# An antibody Fv against an AlpA family phage regulatory protein

A lone tryptophan sat in a helix of the target, a bacterial AlpA family phage regulatory protein. The binding site spanned that helix, with its charged side chains, and a neighboring proline-rich loop.

Target sequence: MLSNVLRPKYAIKMLGISRAKFFDMQNPNSPRFEPTFPKRIRLGANSVGYLEHEIMEWLKSRQEA

Starting antibody: VH: QVQLVQSGAEVKKPGSSVKVSCKASGYTFKSHSIHWVRQAPGQGLEWMGIILLRKGTAYYNQRFKGRVTITADESTSTAYMELSSLRSEDTAVYYCARGGRYYLYFDYWGQGTLVTVSS VL: DIVMTQTPLSLSVTPGQPASISCRSSQSLVHFNGLILLHWYLQKPGQSPQLLIYKNSNRASGVPDRFSGSGSGTDFTLKISRVEAEDVGVYYCMQDLQLPLTFGQGTKLEIK

Predicted complex (target, then binder):
């Protein structure tokens, strides 16, 4: 498998942020919008996830150079 | 080596549209983003928008209120910026610039394209 | 929108002397991961802008070590320890914490 799929709960835990902030940063209408944040993957009608390697790459790219 | 080469200068009448091209070379085009920034004569820099090639999405400065459209053709490694309903205050040099996959600052700039809007 | 304010808007410097340019933001530029999302560009006469400093204090490739960036929160400074003739141009700070990306007004540096 190229990457694990993380449910929002685990992505939030990995990022160390609040649930509210996690969704706010994905909202294009928010001043805290993160346009480069990894795309949400639809897993079913009421289910979404994220590729773990993309979350890790995004987090690493925002770390101090 | 990374290069961004833009189309040539244009003279336009008010109310018309302009489309400026930006051909990228020296890197994997889809791995980065392309921004558009303009500079009116004797003035500072104004960000217009970005296309995130990996995500296939574009975002715009609301100051342009839907007059700007940013697109890309991956087969030719070329980004485009179209500005519609031109006014005299749109006279400026228009730059494309390369941003990162996950960061938004620009590391390489095109040479600029002068667009003159006059009646 | 995050407003970026540069001071001074212009300065004249004797070659070999230091120069300092201030940039202030209307809100903190510290990302929740601790990075400072403030960058500096130089536009030399007749040229496109070029990246000078990224993430507050990192010099871009090919930028001499006489250039340094510092600051925190909302107050940032670009320093040139010893100005040379090739440093002439307009310096811009920029933030990429939020869309739209915004620049300071620019600081024109000239040689006396």
């Amino acid at each position: 498998m190229l990457s694990n799929v993380l449910r929002p709960k685990y992505a939030i835990k990995m990022l160390g942020i609040s649930r509210a902030k996690f969704f706010d940063m994905q909202n294009p209408n928010s001043p805290r919008f993160e346009p480069t944040f990894p795309k949400r993957i639809r897993l079913g009608a009421n289910s979404v996830g994220y590729l773990e390697h993309e979350i890790m790459e995004w987090l690493k790219s925002r770390q101090e150079a | 080596q990374v290069q961004l080469v833009q189309s040539g200068a244009e003279v336009k009448k008010p109310g018309s549209s302009v489309k400026v091209s930006c051909k990228a070379s020296g890197y994997t085009f889809k791995s980065h983003s392309i921004h558009w920034v303009r500079q009116a004569p004797g003035q500072g820099l104004e960000w217009m928008g970005i296309i995130l090639l990996r995500k296939g999405t574009a975002y715009y400065n609301q100051r342009f209120k839907g007059r700007v459209t940013i697109t890309a053709d991956e087969s030719t490694s070329t980004a485009y910026m179209e500005l519609s309903s031109l006014r005299s205050e749109d006279t400026a040099v228009y730059y494309c610039a390369r941003g990162g996959r996950y960061y938004l600052y620009f590391d390489y700039w095109g040479q600029g394209t002068l667009v003159t809007v006059s009646s | 929108d995050i407003v970026m304010t540069q001071t001074p808007l212009s300065l004249s410097v004797t070659p070999g002397q230091p120069a300092s340019i201030s940039c202030r933001s209307s809100q903190s530029l510290v990302h929740f991961n601790g990075l400072i999302l403030l960058h500096w560009y130089l536009q030399k006469p007749g040229q496109s802008p070029q990246l000078l400093i990224y993430k507050n204090s990192n010099r871009a490739s090919g930028v001499p070590d006489r250039f340094s960036g510092s600051g925190s929160g909302t107050d940032f400074t670009l320093k040139i320890s010893r100005v040379e003739a090739e440093d002439v141009g307009v310096y811009y700070c920029m933030q990429d914490l939020q869309l739209p990306l915004t620049f300071g007004q620019g600081t024109k540096l000239e040689i006396k």

Numbering runs sequentially along each chain and follows no antibody scheme. All structures and outcomes described here were computed, and none was measured.

In the starting model, heavy-chain L52, Y59 and L104 and light-chain L99 surrounded target P35. Heavy-chain Y102 and light-chain H31 and F32 lay against target W58.

## CDR-L1 along the target helix

The first mutant combined heavy-chain R101F with light-chain H31R, L37V and Q98E, and was predicted to bind more weakly than the start. Heavy-chain R101 had formed a salt bridge with target E57. Light-chain H31 had hydrogen-bonded to target E34 and light-chain Q98 to the backbone of target P31, while light-chain L37 had grazed target R62. Losing the salt bridge may have hurt, but no reliable pose emerged to show it.

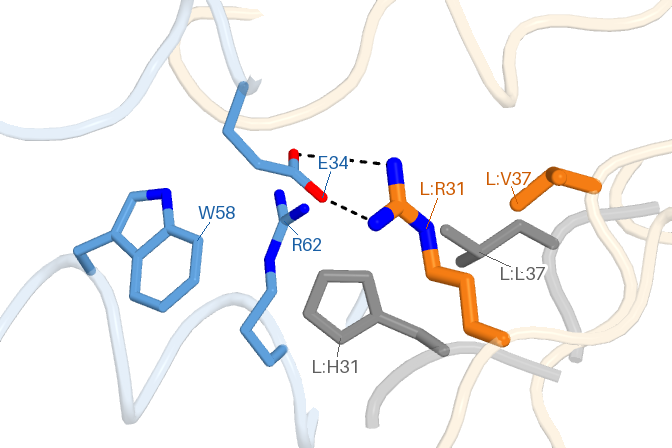
Light-chain H31R and L37V near target E34, W58 and R62, with old side chains gray, new ones orange and target residues blue. Each close-up shows one of several predicted models, with close polar atoms joined by dashes; the discussion ignores those that don't recur across predictions.

Light-chain N33G gave a predicted gain and became the best design so far. The asparagine had rested against target R62 and hydrogen-bonded to its backbone, whereas glycine made no lasting contact. The contacts alone did not explain this. Glycine may have let CDR-L1 bend more easily around the end of the helix.

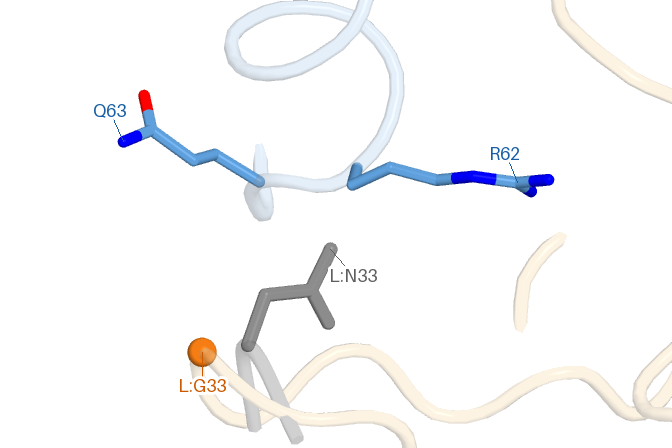
Light-chain N33G beside target R62 and Q63.

## CDR-H3 and the acidic face of the helix

Predicted affinity fell sharply when heavy-chain R101Y and L104Y and light-chain K55D and Q98L were added to that design. Heavy-chain R101 had paired with target E54 and E57, and heavy-chain L104 had covered target P35 and T36. The two light-chain residues had brushed target S61 and leaned on target P31, respectively. The mutant could not be placed confidently, leaving lost positive charge and added bulk as possible causes.

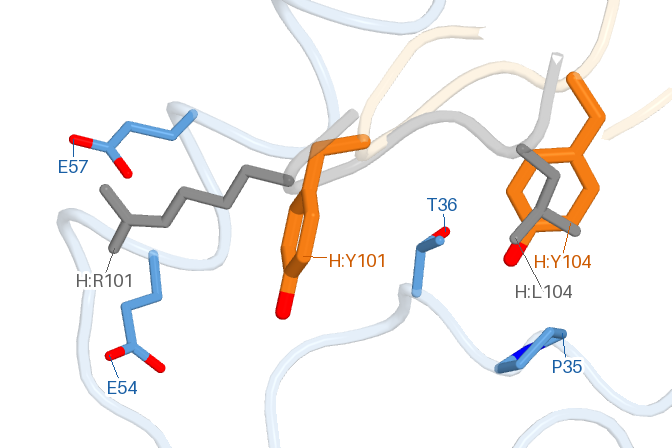
Heavy-chain R101Y and L104Y with target P35, T36, E54 and E57.

Heavy-chain Y102R, made alone, lowered predicted affinity. The tyrosine had packed against target E57 and W58 and hydrogen-bonded to that glutamate. Arginine kept the packing and a backbone bond to target T36, and added salt bridges to target E54 and E57. These richer contacts did not account for the loss, though a rigid aromatic ring may suit this surface better than a flexible charge that must shed water.

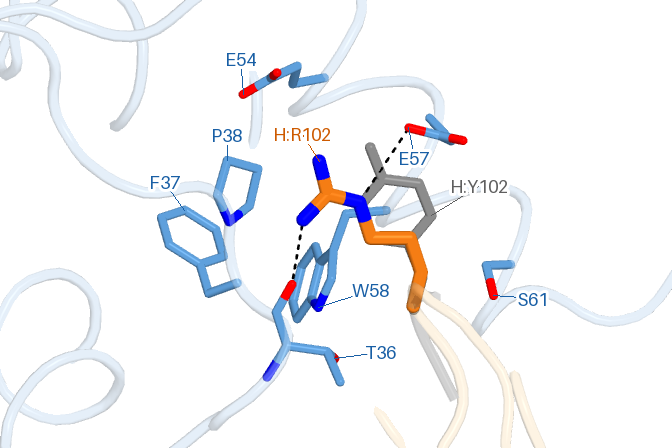
Heavy-chain Y102R among target T36, P38, E54, E57, W58 and S61.

Heavy-chain L52G, Y102I and Y103F with light-chain L35I brought a large predicted loss. Besides removing the ring beside target W58, the mutations stripped heavy-chain L52 from target P35. Heavy-chain Y103 had only skimmed target T36, and light-chain L35 had lain on target R62 and Q63. Lost packing was a plausible cause, but there was no dependable pose.

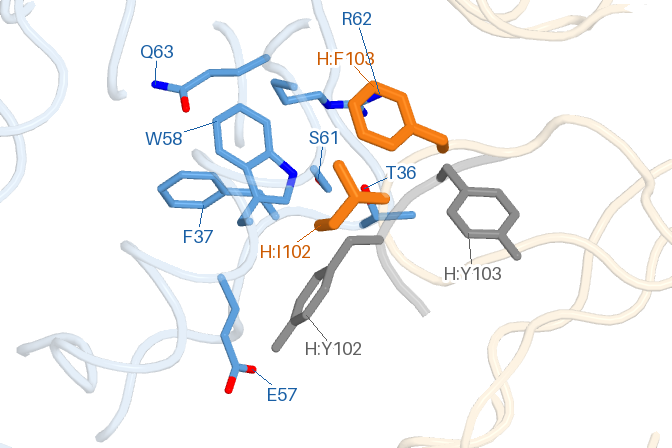
Heavy-chain Y102I and Y103F, overlaid on the earlier design's pose, near target T36, E57, W58 and S61.

## Around target E34 and W58

A mutant carrying heavy-chain S31D and light-chain H31Y, L35K and Q98E was predicted to bind more weakly. The new tyrosine kept histidine's hydrogen bond to target E34 and added packing on target W58. The lysine bonded to the backbone of target Q63 but gave up leucine's packing on target R62. The glutamate scarcely reached target P31, and heavy-chain position 31 still had no steady contact. No single mutation could be blamed.

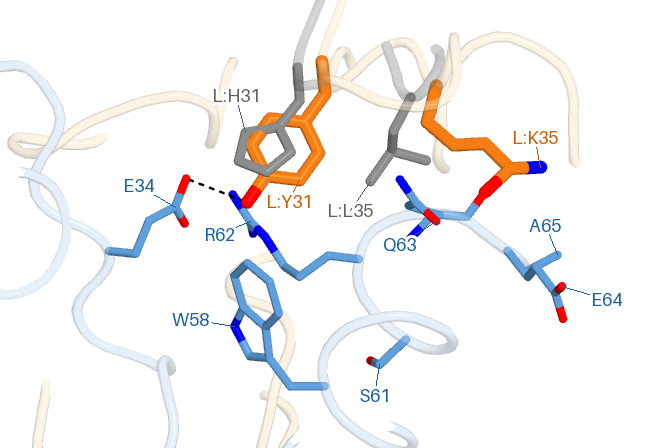
Light-chain L35K and H31Y with target E34, W58, R62, Q63 and E64.

Pairing heavy-chain Y102S with light-chain H31D reduced predicted affinity. Serine was probably too small to replace the ring against target E57 and W58, and aspartate may have repelled target E34, the histidine's former partner. The binding geometry was too uncertain to check either idea.

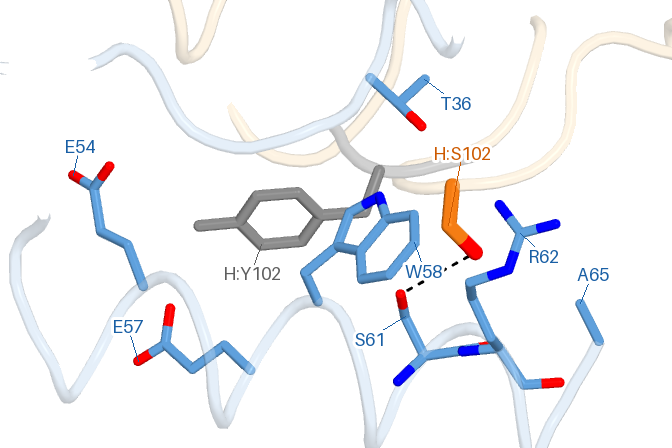
Heavy-chain Y102S near target T36, E54, E57 and W58.

## The proline-rich loop

Heavy-chain L104G alone was predicted to bind far more weakly. This CDR-H3 leucine had sat against target P35 and T36, and without it the complex had no convincing arrangement. The result suggested that nonpolar cover at this spot helped anchor the antibody.

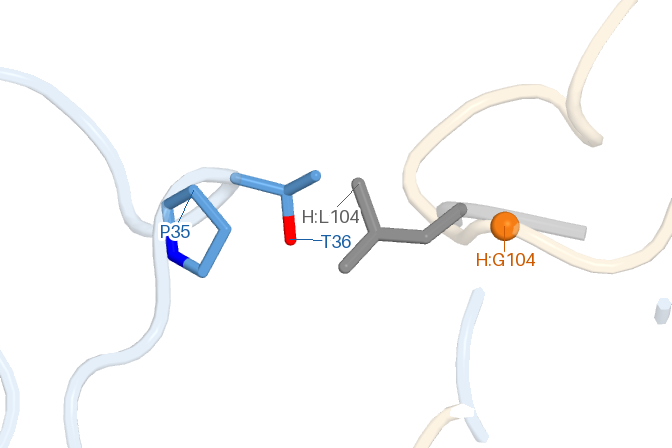
Heavy-chain L104G beside target P35 and T36.

With heavy-chain Y59L, R101N and L104T and light-chain Q98L, predicted affinity was much lower. Heavy-chain Y59 had packed against target F33 and P35, so two side chains around that proline shrank at once. The arginine that paired with target E54 and E57 also went, as did the glutamine on target P31. No trustworthy pose emerged, and the effects could not be separated.

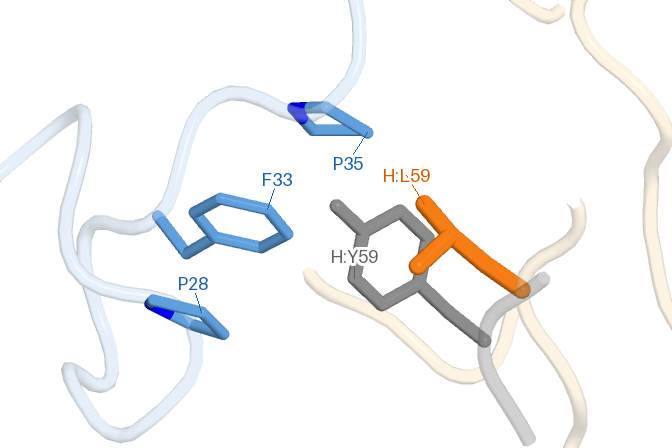
Heavy-chain Y59L with target P28, F33 and P35.

## The helix end and the edges of the loop

Heavy-chain S33T and R54N with light-chain F32S and L35G raised predicted affinity, and all four joined light-chain N33G in the best design so far. In CDR-L1, serine traded packing on target K21 and W58 for a hydrogen bond to that lysine, while glycine replaced leucine's packing with a backbone-to-backbone bond to target R62. The backbone of heavy-chain N54 gained a bond to target K39, and heavy-chain position 33 remained without a steady partner. A slimmer CDR-L1 may have fitted more closely, although no mutation was tested alone.

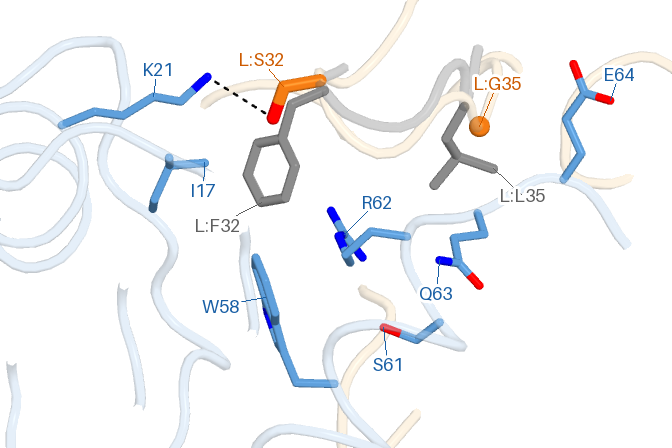
Light-chain F32S and L35G near target I17, K21, W58, R62 and Q63.

Light-chain L99R left predicted affinity essentially unchanged and was not kept. The CDR-L3 leucine had touched target F33 and P35. Arginine retained the first contact and bonded to the backbone of target P28, S30 and P31. Meanwhile, heavy-chain packing on target T36 diminished and the new bond to target K39 disappeared, so gains and losses may have canceled.

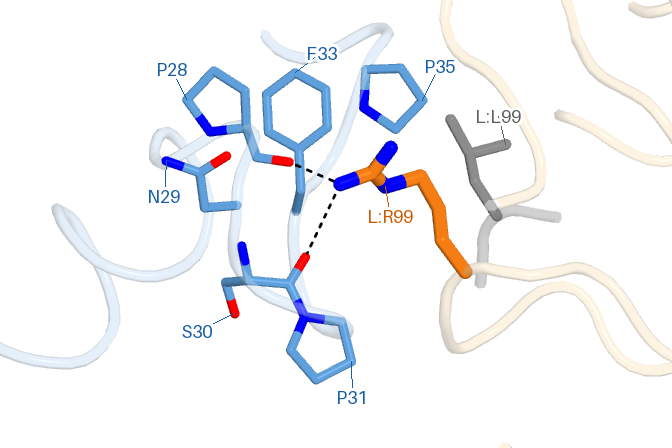
Light-chain L99R among target P28, S30, P31, F33 and P35.

Heavy-chain N54G together with light-chain G33N produced a predicted loss. The heavy-chain bond to target K39 faded to a glancing contact. The restored asparagine hydrogen-bonded to target Q63, but light-chain H31 stopped packing against target E34 and W58. This fitted the earlier preference for glycine at light-chain position 33, though either mutation could have contributed.

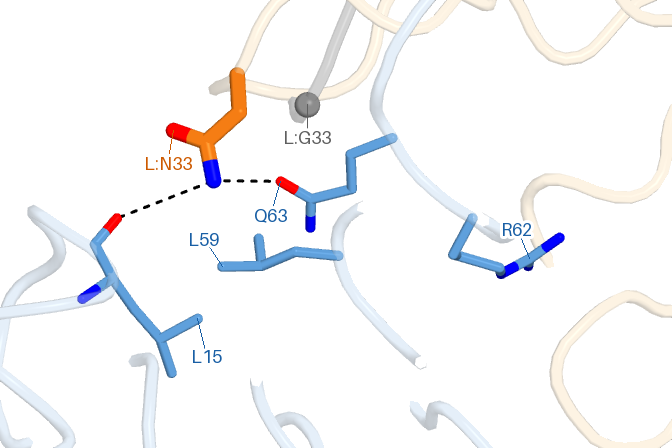
Light-chain G33N with target L15, L59, R62 and Q63.

The light-chain mutations G33N, G35Y, K55Q and L99F were together predicted to weaken binding greatly. Both glycines had lain by target R62, the CDR-L2 lysine had bonded to the backbone of target S61 and Q63, and the leucine had met target F33 and P35. Larger side chains may have crowded the helix end, but the model offered no secure placement.

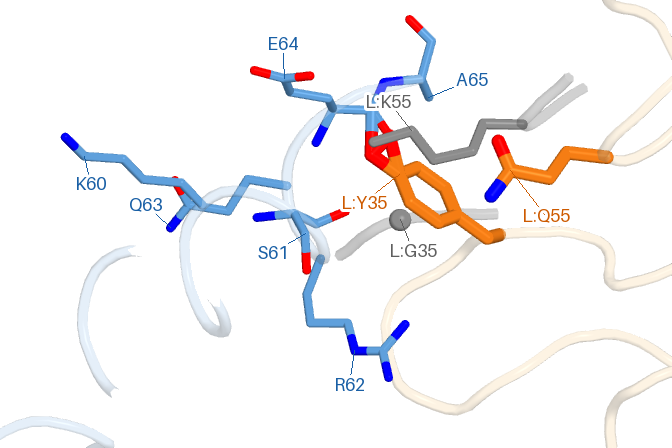
Light-chain G35Y and K55Q beside target K60 through A65.

Combining heavy-chain Y59N with light-chain G34D caused a steep predicted loss. The CDR-H2 tyrosine had spanned target P28, F33 and P35, a nonpolar patch that a small polar amide would cover poorly. The glycine had grazed target R62 and E64, where aspartate might have met crowding or repulsion from the glutamate. With the pose unresolved, both explanations stayed open.

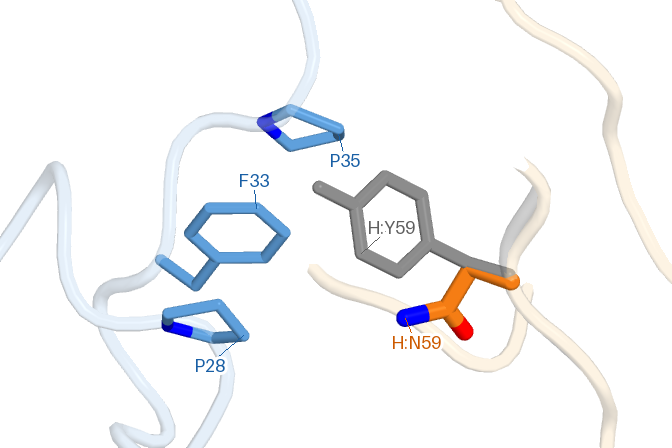
Heavy-chain Y59N, overlaid on the earlier design's pose, with target P28, F33 and P35.

The mutant with heavy-chain T57A and light-chain H31Y was predicted to bind more tightly, and both mutations were kept. Heavy-chain position 57 had no steady contact before or after. The tyrosine preserved histidine's contacts with target E34 and W58 and packed against target Q63 in place of R62. Light-chain G33, G34 and G35 all formed backbone bonds with target Q63, while two backbone bonds to target R62 were lost. Light-chain H31Y had earlier appeared in a losing mutant, so any benefit may have depended on its neighbors.

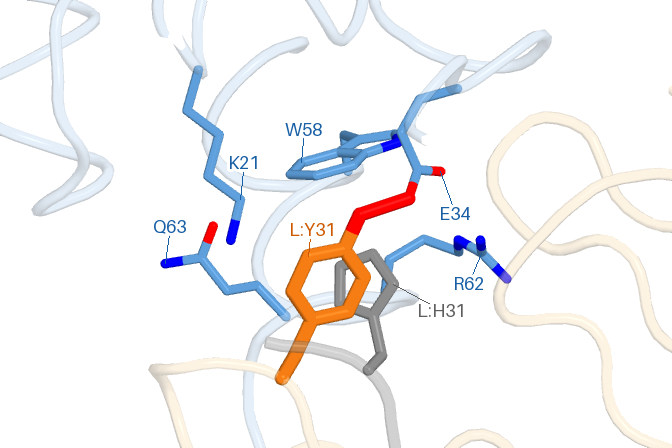
Light-chain H31Y among target K21, E34, W58, R62 and Q63.

## The whole interface

That mutant was the best overall, with predicted affinity far above the start and an interface modeled with moderate confidence. It carried heavy-chain S33T, R54N and T57A and light-chain H31Y, F32S, N33G and L35G.

Final antibody: VH: QVQLVQSGAEVKKPGSSVKVSCKASGYTFKSHTIHWVRQAPGQGLEWMGIILLNKGAAYYNQRFKGRVTITADESTSTAYMELSSLRSEDTAVYYCARGGRYYLYFDYWGQGTLVTVSS VL: DIVMTQTPLSLSVTPGQPASISCRSSQSLVYSGGGILLHWYLQKPGQSPQLLIYKNSNRASGVPDRFSGSGSGTDFTLKISRVEAEDVGVYYCMQDLQLPLTFGQGTKLEIK

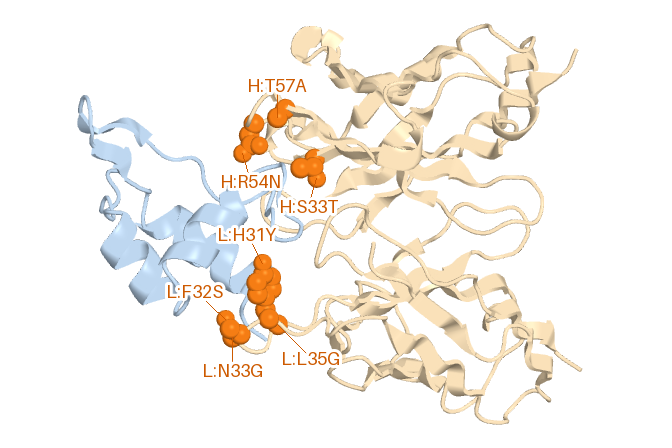
The final complex, with the target pale blue, the antibody pale orange and side chains that differ from the start as orange spheres.

The predictions favored nonpolar and aromatic cover around target P35, supplied by heavy-chain L52, Y59 and L104. The evidence was clearest for heavy-chain L104, while nearby light-chain L99 tolerated arginine. On the helix, they preferred tyrosine to arginine at heavy-chain position 102, and the winning designs all had a hydrogen-bonding ring at light-chain position 31, facing target E34.

Near target R62 and Q63, they favored glycines at light-chain positions 33 to 35, which let backbone meet backbone. The changes to avoid were adding bulk to that turn and shrinking the side chains around target P35. Removing the positive charge of heavy-chain R101 or light-chain K55 also accompanied predicted losses, though it was only ever tried alongside other mutations.